The surface that this nanobody covered on its target, a DUF1652 domain-containing protein, consisted of an exposed β-strand, the loops at either end of it and a neighbouring helical face. All structures and binding outcomes described here came from computation, and none was measured.

The target sequence was: MDTLTKAEIETALSARLPKCAVKCALNPDGSLSVTVTAHGMDQFTIANINRAHYHGVSGINRLVREIREEMVIARQSFWLSSVG

The starting nanobody sequence was: QVQLVESGGGVVQPGRSLRLSCAASIFISSNSIMGWYRQAPGKQRELVASIRGDDGSINYADSVKGRFTISRDNSKNTMYLQMNSLKPEDTAVYYCAKITRFGGKIIYYWGQGTQVTVSS

Structure prediction before any mutation:
């Protein structure tokens, strides 16, 4: 289980996503939710994150990579939808 | 890059009605849920009403059941929330949302929100 506090997770994610506003919530079932506001995009939330799969610095880096990939996918989906 | 645009918010007296609209510039797929959420100051964002894309089933929060009606016009990619018998406790920013599942995670795409204020 990830031993970081909500505030520690927010700080670590924010440091690695400096052009984004990042807010975390720890849910009663122990899952993590991360809300991201990125420049030029609508706000999105990734919920039901299993913290047991994210440990230490490598876990934070993995989550950051997944957030960045979601931003790319969201941009592509919006553009393709508006064309089609 | 705004994909969900809410409108129809405002300041109204208790007992009055408002109708919110959410214009989506993207297709609402059968694998998505569309919904209205609200967030009052100092509170967590909470579900108000939702429609499932696959079967059209509707959910309401207990606090709004019987007063609010969610509907959609798929030909216009527009979702509506009819809010009747408004109370001061309905005061919040109302967000249109698209909800999808991917890889065991739940992804919420939010609009910018529209303010609803119910005061005498």

Residues were numbered sequentially along each chain, without an antibody numbering scheme. In the starting design, Ile106 and Tyr108 of the binder's third complementarity-determining region (CDR3) and framework Trp110 formed backbone hydrogen bonds with target Ala47, Thr45 and Gln43, respectively, pairing like adjacent strands of a sheet.

The first variant carried tryptophan in place of Lys105, a CDR3 residue that lay against target Ile46 and formed a salt bridge with Glu66. It was predicted to bind far better than the starting design and became the current lead. The tryptophan touched target Ile46, Leu63 and Glu66, while binder Ile107 gained contact with target Phe44. Covering more nonpolar surface probably outweighed the loss of the salt bridge.

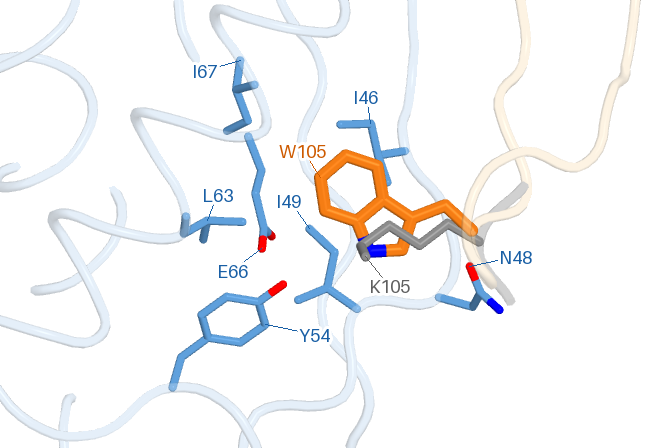
Tryptophan (orange) in place of Lys105 (gray), with target residues in blue, including Ile46, Leu63 and Glu66. Only one of the repeated predictions is pictured each time, with dashes for its possible hydrogen bonds; the text goes by what most predictions agree on, which may be fewer bonds.

In CDR1, isoleucine was put in place of Phe27, which only grazed target Ser81. The mutation was predicted to strengthen binding and was carried forward. Ile27 made no consistent contact with the target, so the contacts did not explain the gain.

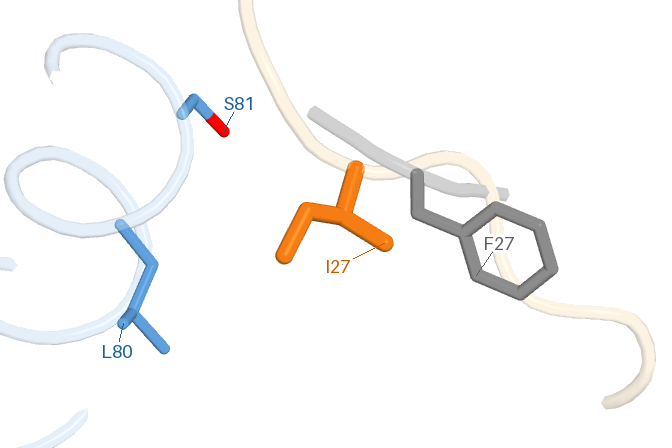
Isoleucine in place of Phe27, with target Leu80 and Ser81.

Lysine was next tried in place of Tyr108, the CDR3 residue that paired with the backbone of target Thr45 and rested against Ala47. By the model, this variant was much less likely to bind, and it was set aside. No reliable bound arrangement emerged. Since lysine can make the same backbone bonds, the loss suggested a role for the aromatic side chain, perhaps in shielding and steadying the paired strands.

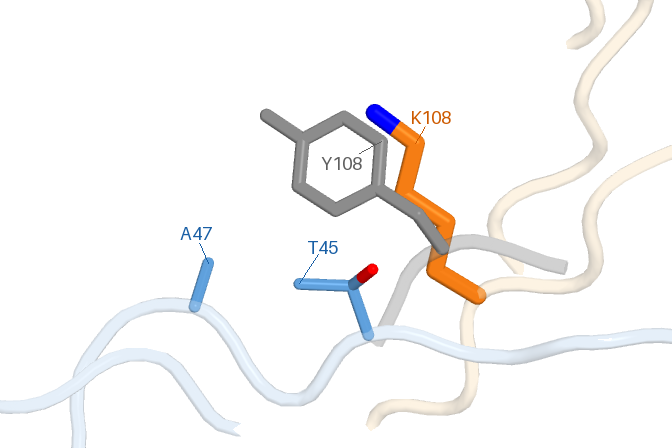
Lysine in place of Tyr108, overlaid on the current lead's pose with target Thr45 and Ala47.

Two CDR3 mutations were then combined: aspartate in place of Gly104 and serine in place of Trp105. The glycine backbone had hydrogen-bonded to target Asn48, and the tryptophan had covered Ile46, Leu63 and Glu66. The pair ranked higher, and both entered the current lead. Asp104 merely brushed target His53, and Ser105 lightly touched the target from Ile46 to Ile49. Elsewhere, binder Ile106 lost its contacts with target Asn48, while binder Phe102 left target Ile73 and gained Ile46 and Leu63. The phenylalanine appeared to take over the patch vacated by tryptophan, although neither mutation could be credited alone.

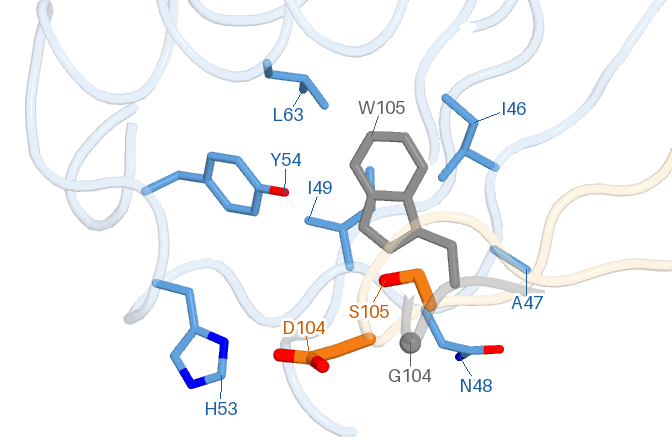
Aspartate in place of Gly104 and serine in place of Trp105, with target residues including Ile46, Asn48, His53 and Leu63.

Another CDR3 variant had tyrosine in place of Phe102 and valine in place of Ile106. The phenylalanine had nestled among target Ile46, Leu63, Glu66, Ile67 and Glu70, and the isoleucine had paired with the Ala47 backbone. Together the mutations were predicted to impair binding, and they were not kept. Val106 preserved the pairing, and binder Ser105 gained a hydrogen bond to the target Asn48 backbone. Tyr102 touched target Ile46 and Glu70 and hydrogen-bonded to the Glu66 backbone, but lost Leu63 and Ile67, possibly because its hydroxyl drew the ring away from them.

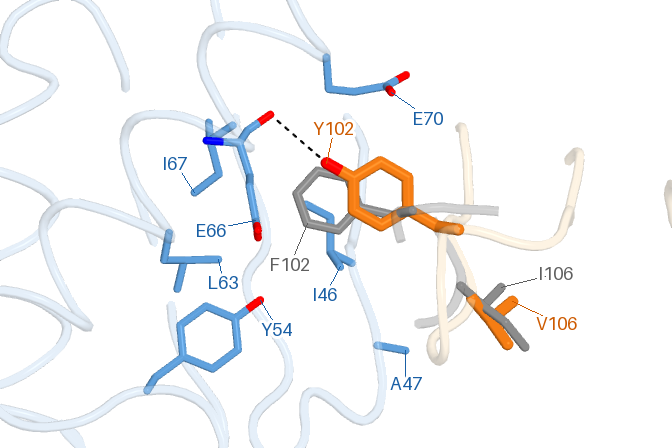
Tyrosine in place of Phe102 and valine in place of Ile106, with target residues including Ala47, Leu63, Glu66 and Ile67.

Proline was introduced in place of Tyr108, which bonded to the target Thr45 backbone and lay across Thr45 and Ala47. Predicted binding was far weaker, leaving the current lead unchanged. The model could not place this nanobody with confidence. Proline lacks both an amide hydrogen and an aromatic ring, and probably disrupted the strand pairing.

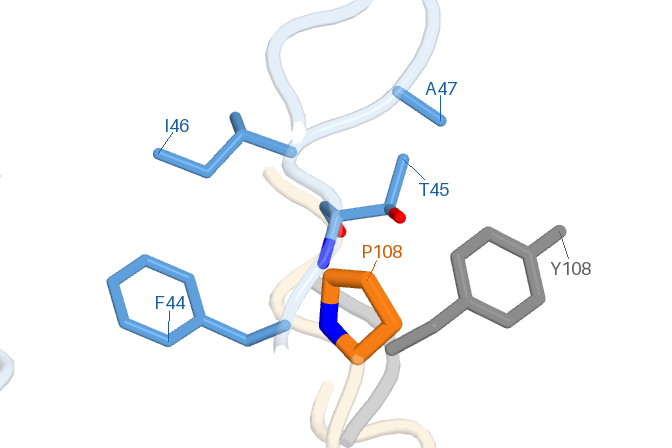
Proline in place of Tyr108, superimposed on the current lead's pose beside target Phe44 to Ala47.

Valine in place of Ile106, the backbone partner of target Ala47, was also examined alone. It ranked about level with the current lead and was not adopted. The backbone pairing persisted, although binder Tyr108 no longer rested on target Thr45. Either β-branched residue seemed acceptable, which pointed to Tyr102 as the likelier cause of the earlier double variant's decline.

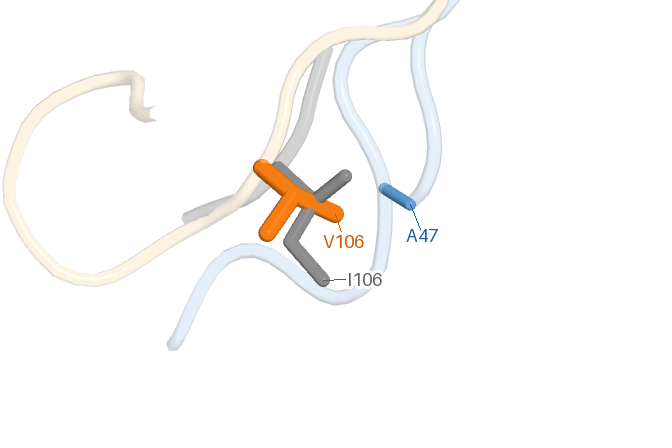
Valine in place of Ile106, with target Ala47.

At the end of CDR3, tryptophan was put in place of Tyr109, which contacted target Phe44, Glu70 and Ala74 and hydrogen-bonded to Glu70. Predicted binding was essentially unchanged, and tyrosine was retained. Trp109 kept target Phe44 and Ala74 but exchanged Glu70 for Met41 and Asp42, while binder Ser105 gained a hydrogen bond to the target Asn48 backbone. A larger aromatic ring could apparently manage without the bond to Glu70.

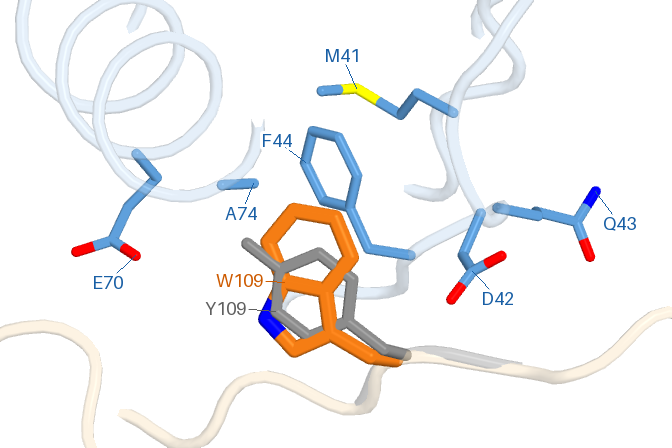
Tryptophan in place of Tyr109, with target residues including Met41, Phe44, Glu70 and Ala74.

A CDR1 variant carried serine in place of Ile26, which leaned against target Phe78. It was about as likely to bind, by the model, and the current lead stood. Ser26 made only a glancing contact with target Ser81, suggesting that the isoleucine's nonpolar contact had contributed little.

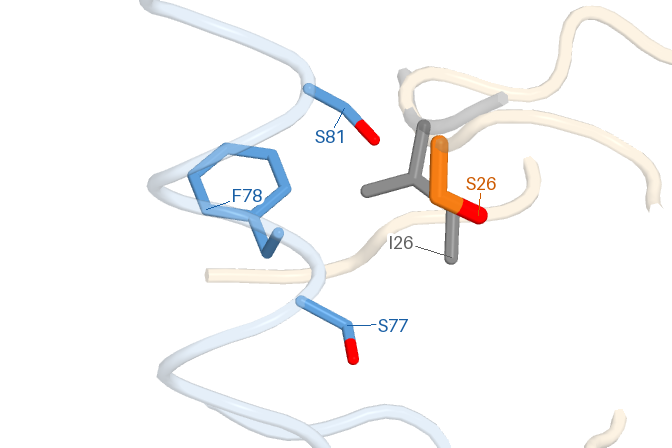
Serine in place of Ile26, with target Ser77, Phe78 and Ser81.

Lysine was then tested in place of Tyr109, whose ring sat against target Phe44 and Ala74 while it hydrogen-bonded to Glu70. This variant ranked far lower and was dropped. Lys109 formed a salt bridge with target Glu70 but lost the ring's other contacts, and binder Phe102 parted from target Leu63. A complementary charge seemed a poor substitute for aromatic packing.

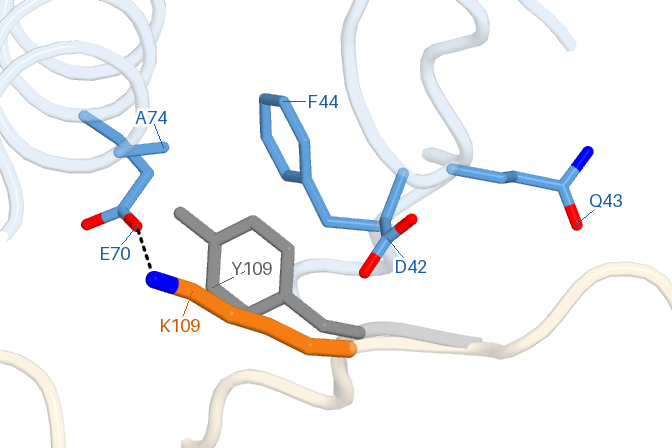
Lysine in place of Tyr109, with target residues including Phe44, Glu70 and Ala74.

Glutamate in place of Tyr109 brought the opposite charge to the same site by target Phe44, Glu70 and Ala74. The mutation was predicted to weaken binding greatly and was not kept. Glu109 lay close to target Asp42, and binder Phe102 lost target Leu63, Glu66 and Glu70. Repulsion between the acidic side chains probably compounded the removal of the ring.

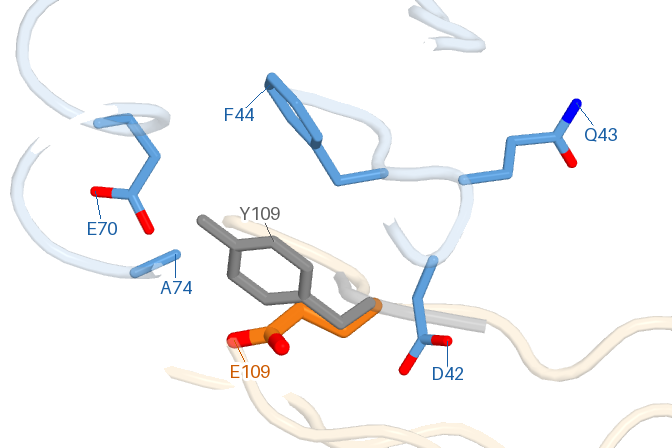
Glutamate in place of Tyr109, with target residues including Asp42, Phe44 and Glu70.

The next variant had asparagine in place of Tyr108, the residue paired with target Thr45 and covering Thr45 and Ala47. It was predicted to bind far worse, so tyrosine stayed. The modelled complex was too uncertain for contacts to be assigned. Small, polar and poorly suited to β-strands, asparagine probably offered neither the cover nor the conformational support of tyrosine.

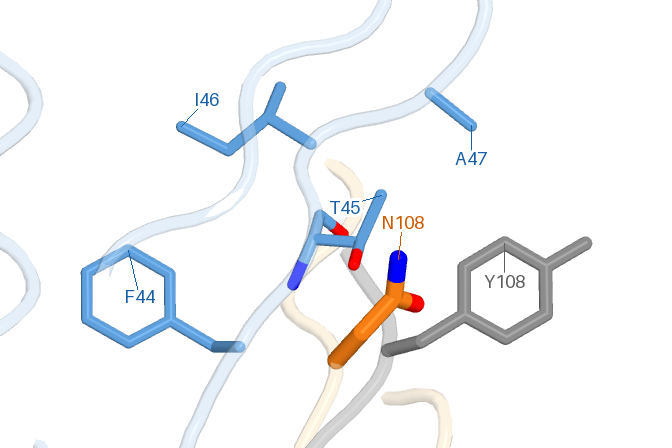
Asparagine in place of Tyr108, laid over the current lead's pose beside target Phe44 to Ala47.

Glycine in place of Ile106 was combined with phenylalanine in place of Tyr108. The original residues paired with target Ala47 and Thr45, respectively, and the tyrosine lay over both. The combination ranked far below the current lead and was discarded. Both backbone pairings survived, and Phe108 still rested on target Ala47, though no longer on Thr45. Flexible glycine may have loosened the binder's strand, but its effect could not be separated from the loss of the tyrosine hydroxyl.

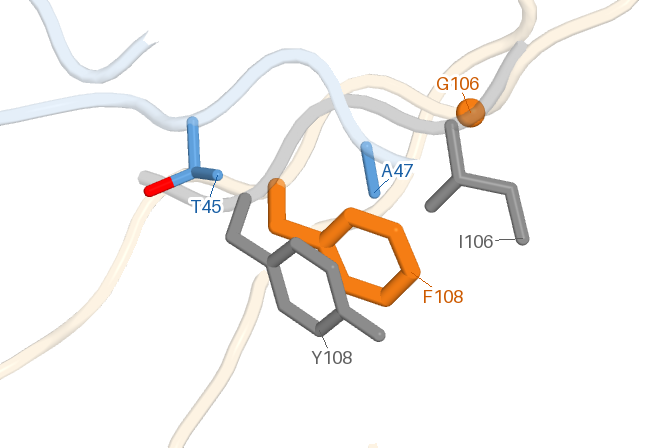
Glycine in place of Ile106 and phenylalanine in place of Tyr108, with target Thr45 and Ala47.

A further variant carried valine in place of Phe102 and glycine in place of Asp104. The ring had contacted target Ile46, Leu63, Glu66, Ile67 and Glu70, whereas the aspartate scarcely reached His53. The model judged binding much less likely, and neither mutation was retained. No well-defined complex was obtained. Valine was plausibly too short to span the patch, although a contribution from Gly104 could not be excluded.

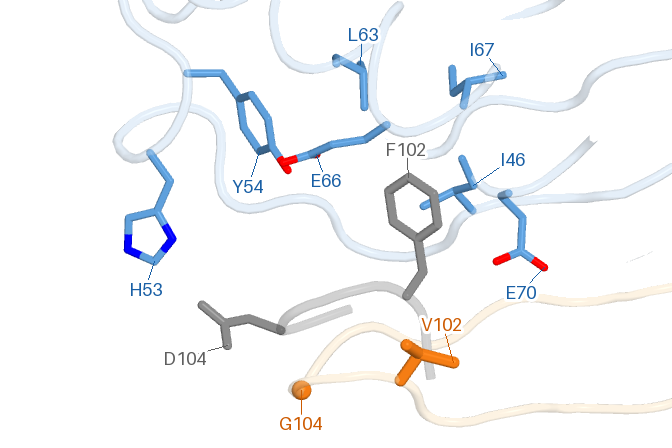
Valine in place of Phe102 and glycine in place of Asp104, overlaid on the current lead's pose with target residues including Ile46, His53 and Leu63.

Arginine in place of Tyr108 was paired with glycine in place of Tyr109. Between them, these tyrosines touched target Thr45, Ala47, Phe44, Glu70 and Ala74. The mutations were predicted to impair binding severely and were set aside. The nanobody's position on the target became uncertain, consistent with the earlier results of removing either ring alone.

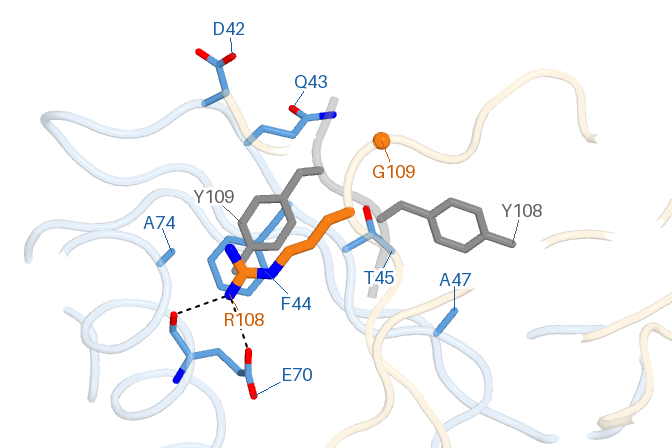
Arginine in place of Tyr108 and glycine in place of Tyr109, with target residues including Phe44, Thr45, Ala47 and Glu70.

Leucine was tried in place of Ile107, a CDR3 residue lodged against target Phe44, Ile46 and Glu70. The ranking hardly moved, and isoleucine remained. Leu107 kept target Phe44 and Glu70 but lost Ile46. Binder Phe102 also lost target Leu63 and Glu70, while binder Ser105 gained a hydrogen bond to the target Asn48 backbone. The site appeared to tolerate a differently shaped aliphatic side chain of the same size.

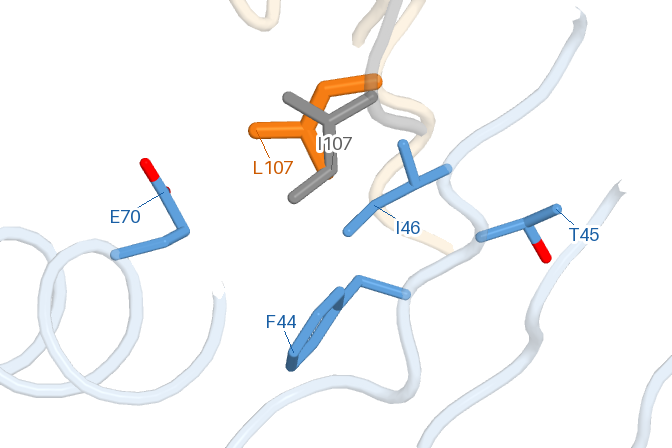
Leucine in place of Ile107, with target Phe44, Thr45, Ile46 and Glu70.

The best design overall was therefore the fourth variant, with isoleucine in place of Phe27, aspartate in place of Gly104 and serine in place of Lys105. It was predicted to bind far better than the starting nanobody, and its interface was modelled with confidence.

Its sequence was: QVQLVESGGGVVQPGRSLRLSCAASIIISSNSIMGWYRQAPGKQRELVASIRGDDGSINYADSVKGRFTISRDNSKNTMYLQMNSLKPEDTAVYYCAKITRFGDSIIYYWGQGTQVTVSS

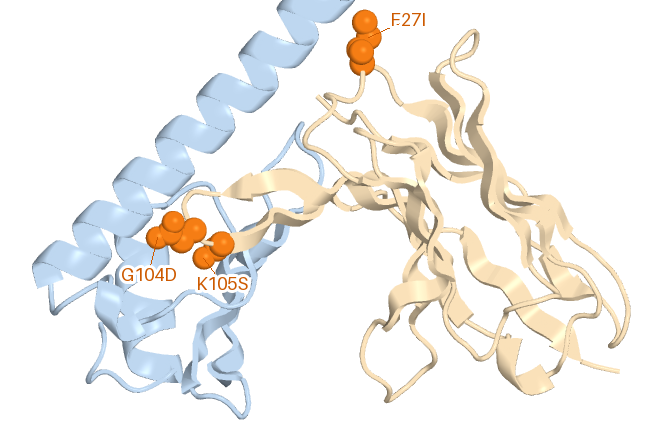
The whole final complex, with the target pale blue, the binder pale orange and the side chains that differ from the start shown as orange spheres.

Taken together, the predictions favoured a binder that paired with the target's exposed strand through the backbones of positions 106, 108 and 110 and covered the adjacent nonpolar surface. Tyrosine was preferred at 108, over target Thr45 and Ala47, with isoleucine or valine at 106 and isoleucine or leucine at 107. Position 109 called for an aromatic ring, tyrosine or tryptophan, against target Phe44 and Ala74. The target patch around Ile46 and Leu63 was best served by binder Phe102, accompanied by Asp104 and a small serine at 105, whereas the CDR1 contact at position 26 mattered little. The predictions disfavoured charged residues at 108 or 109, proline or asparagine at 108 and, on the less certain evidence of paired mutations, glycine at 106 and tyrosine or valine at 102.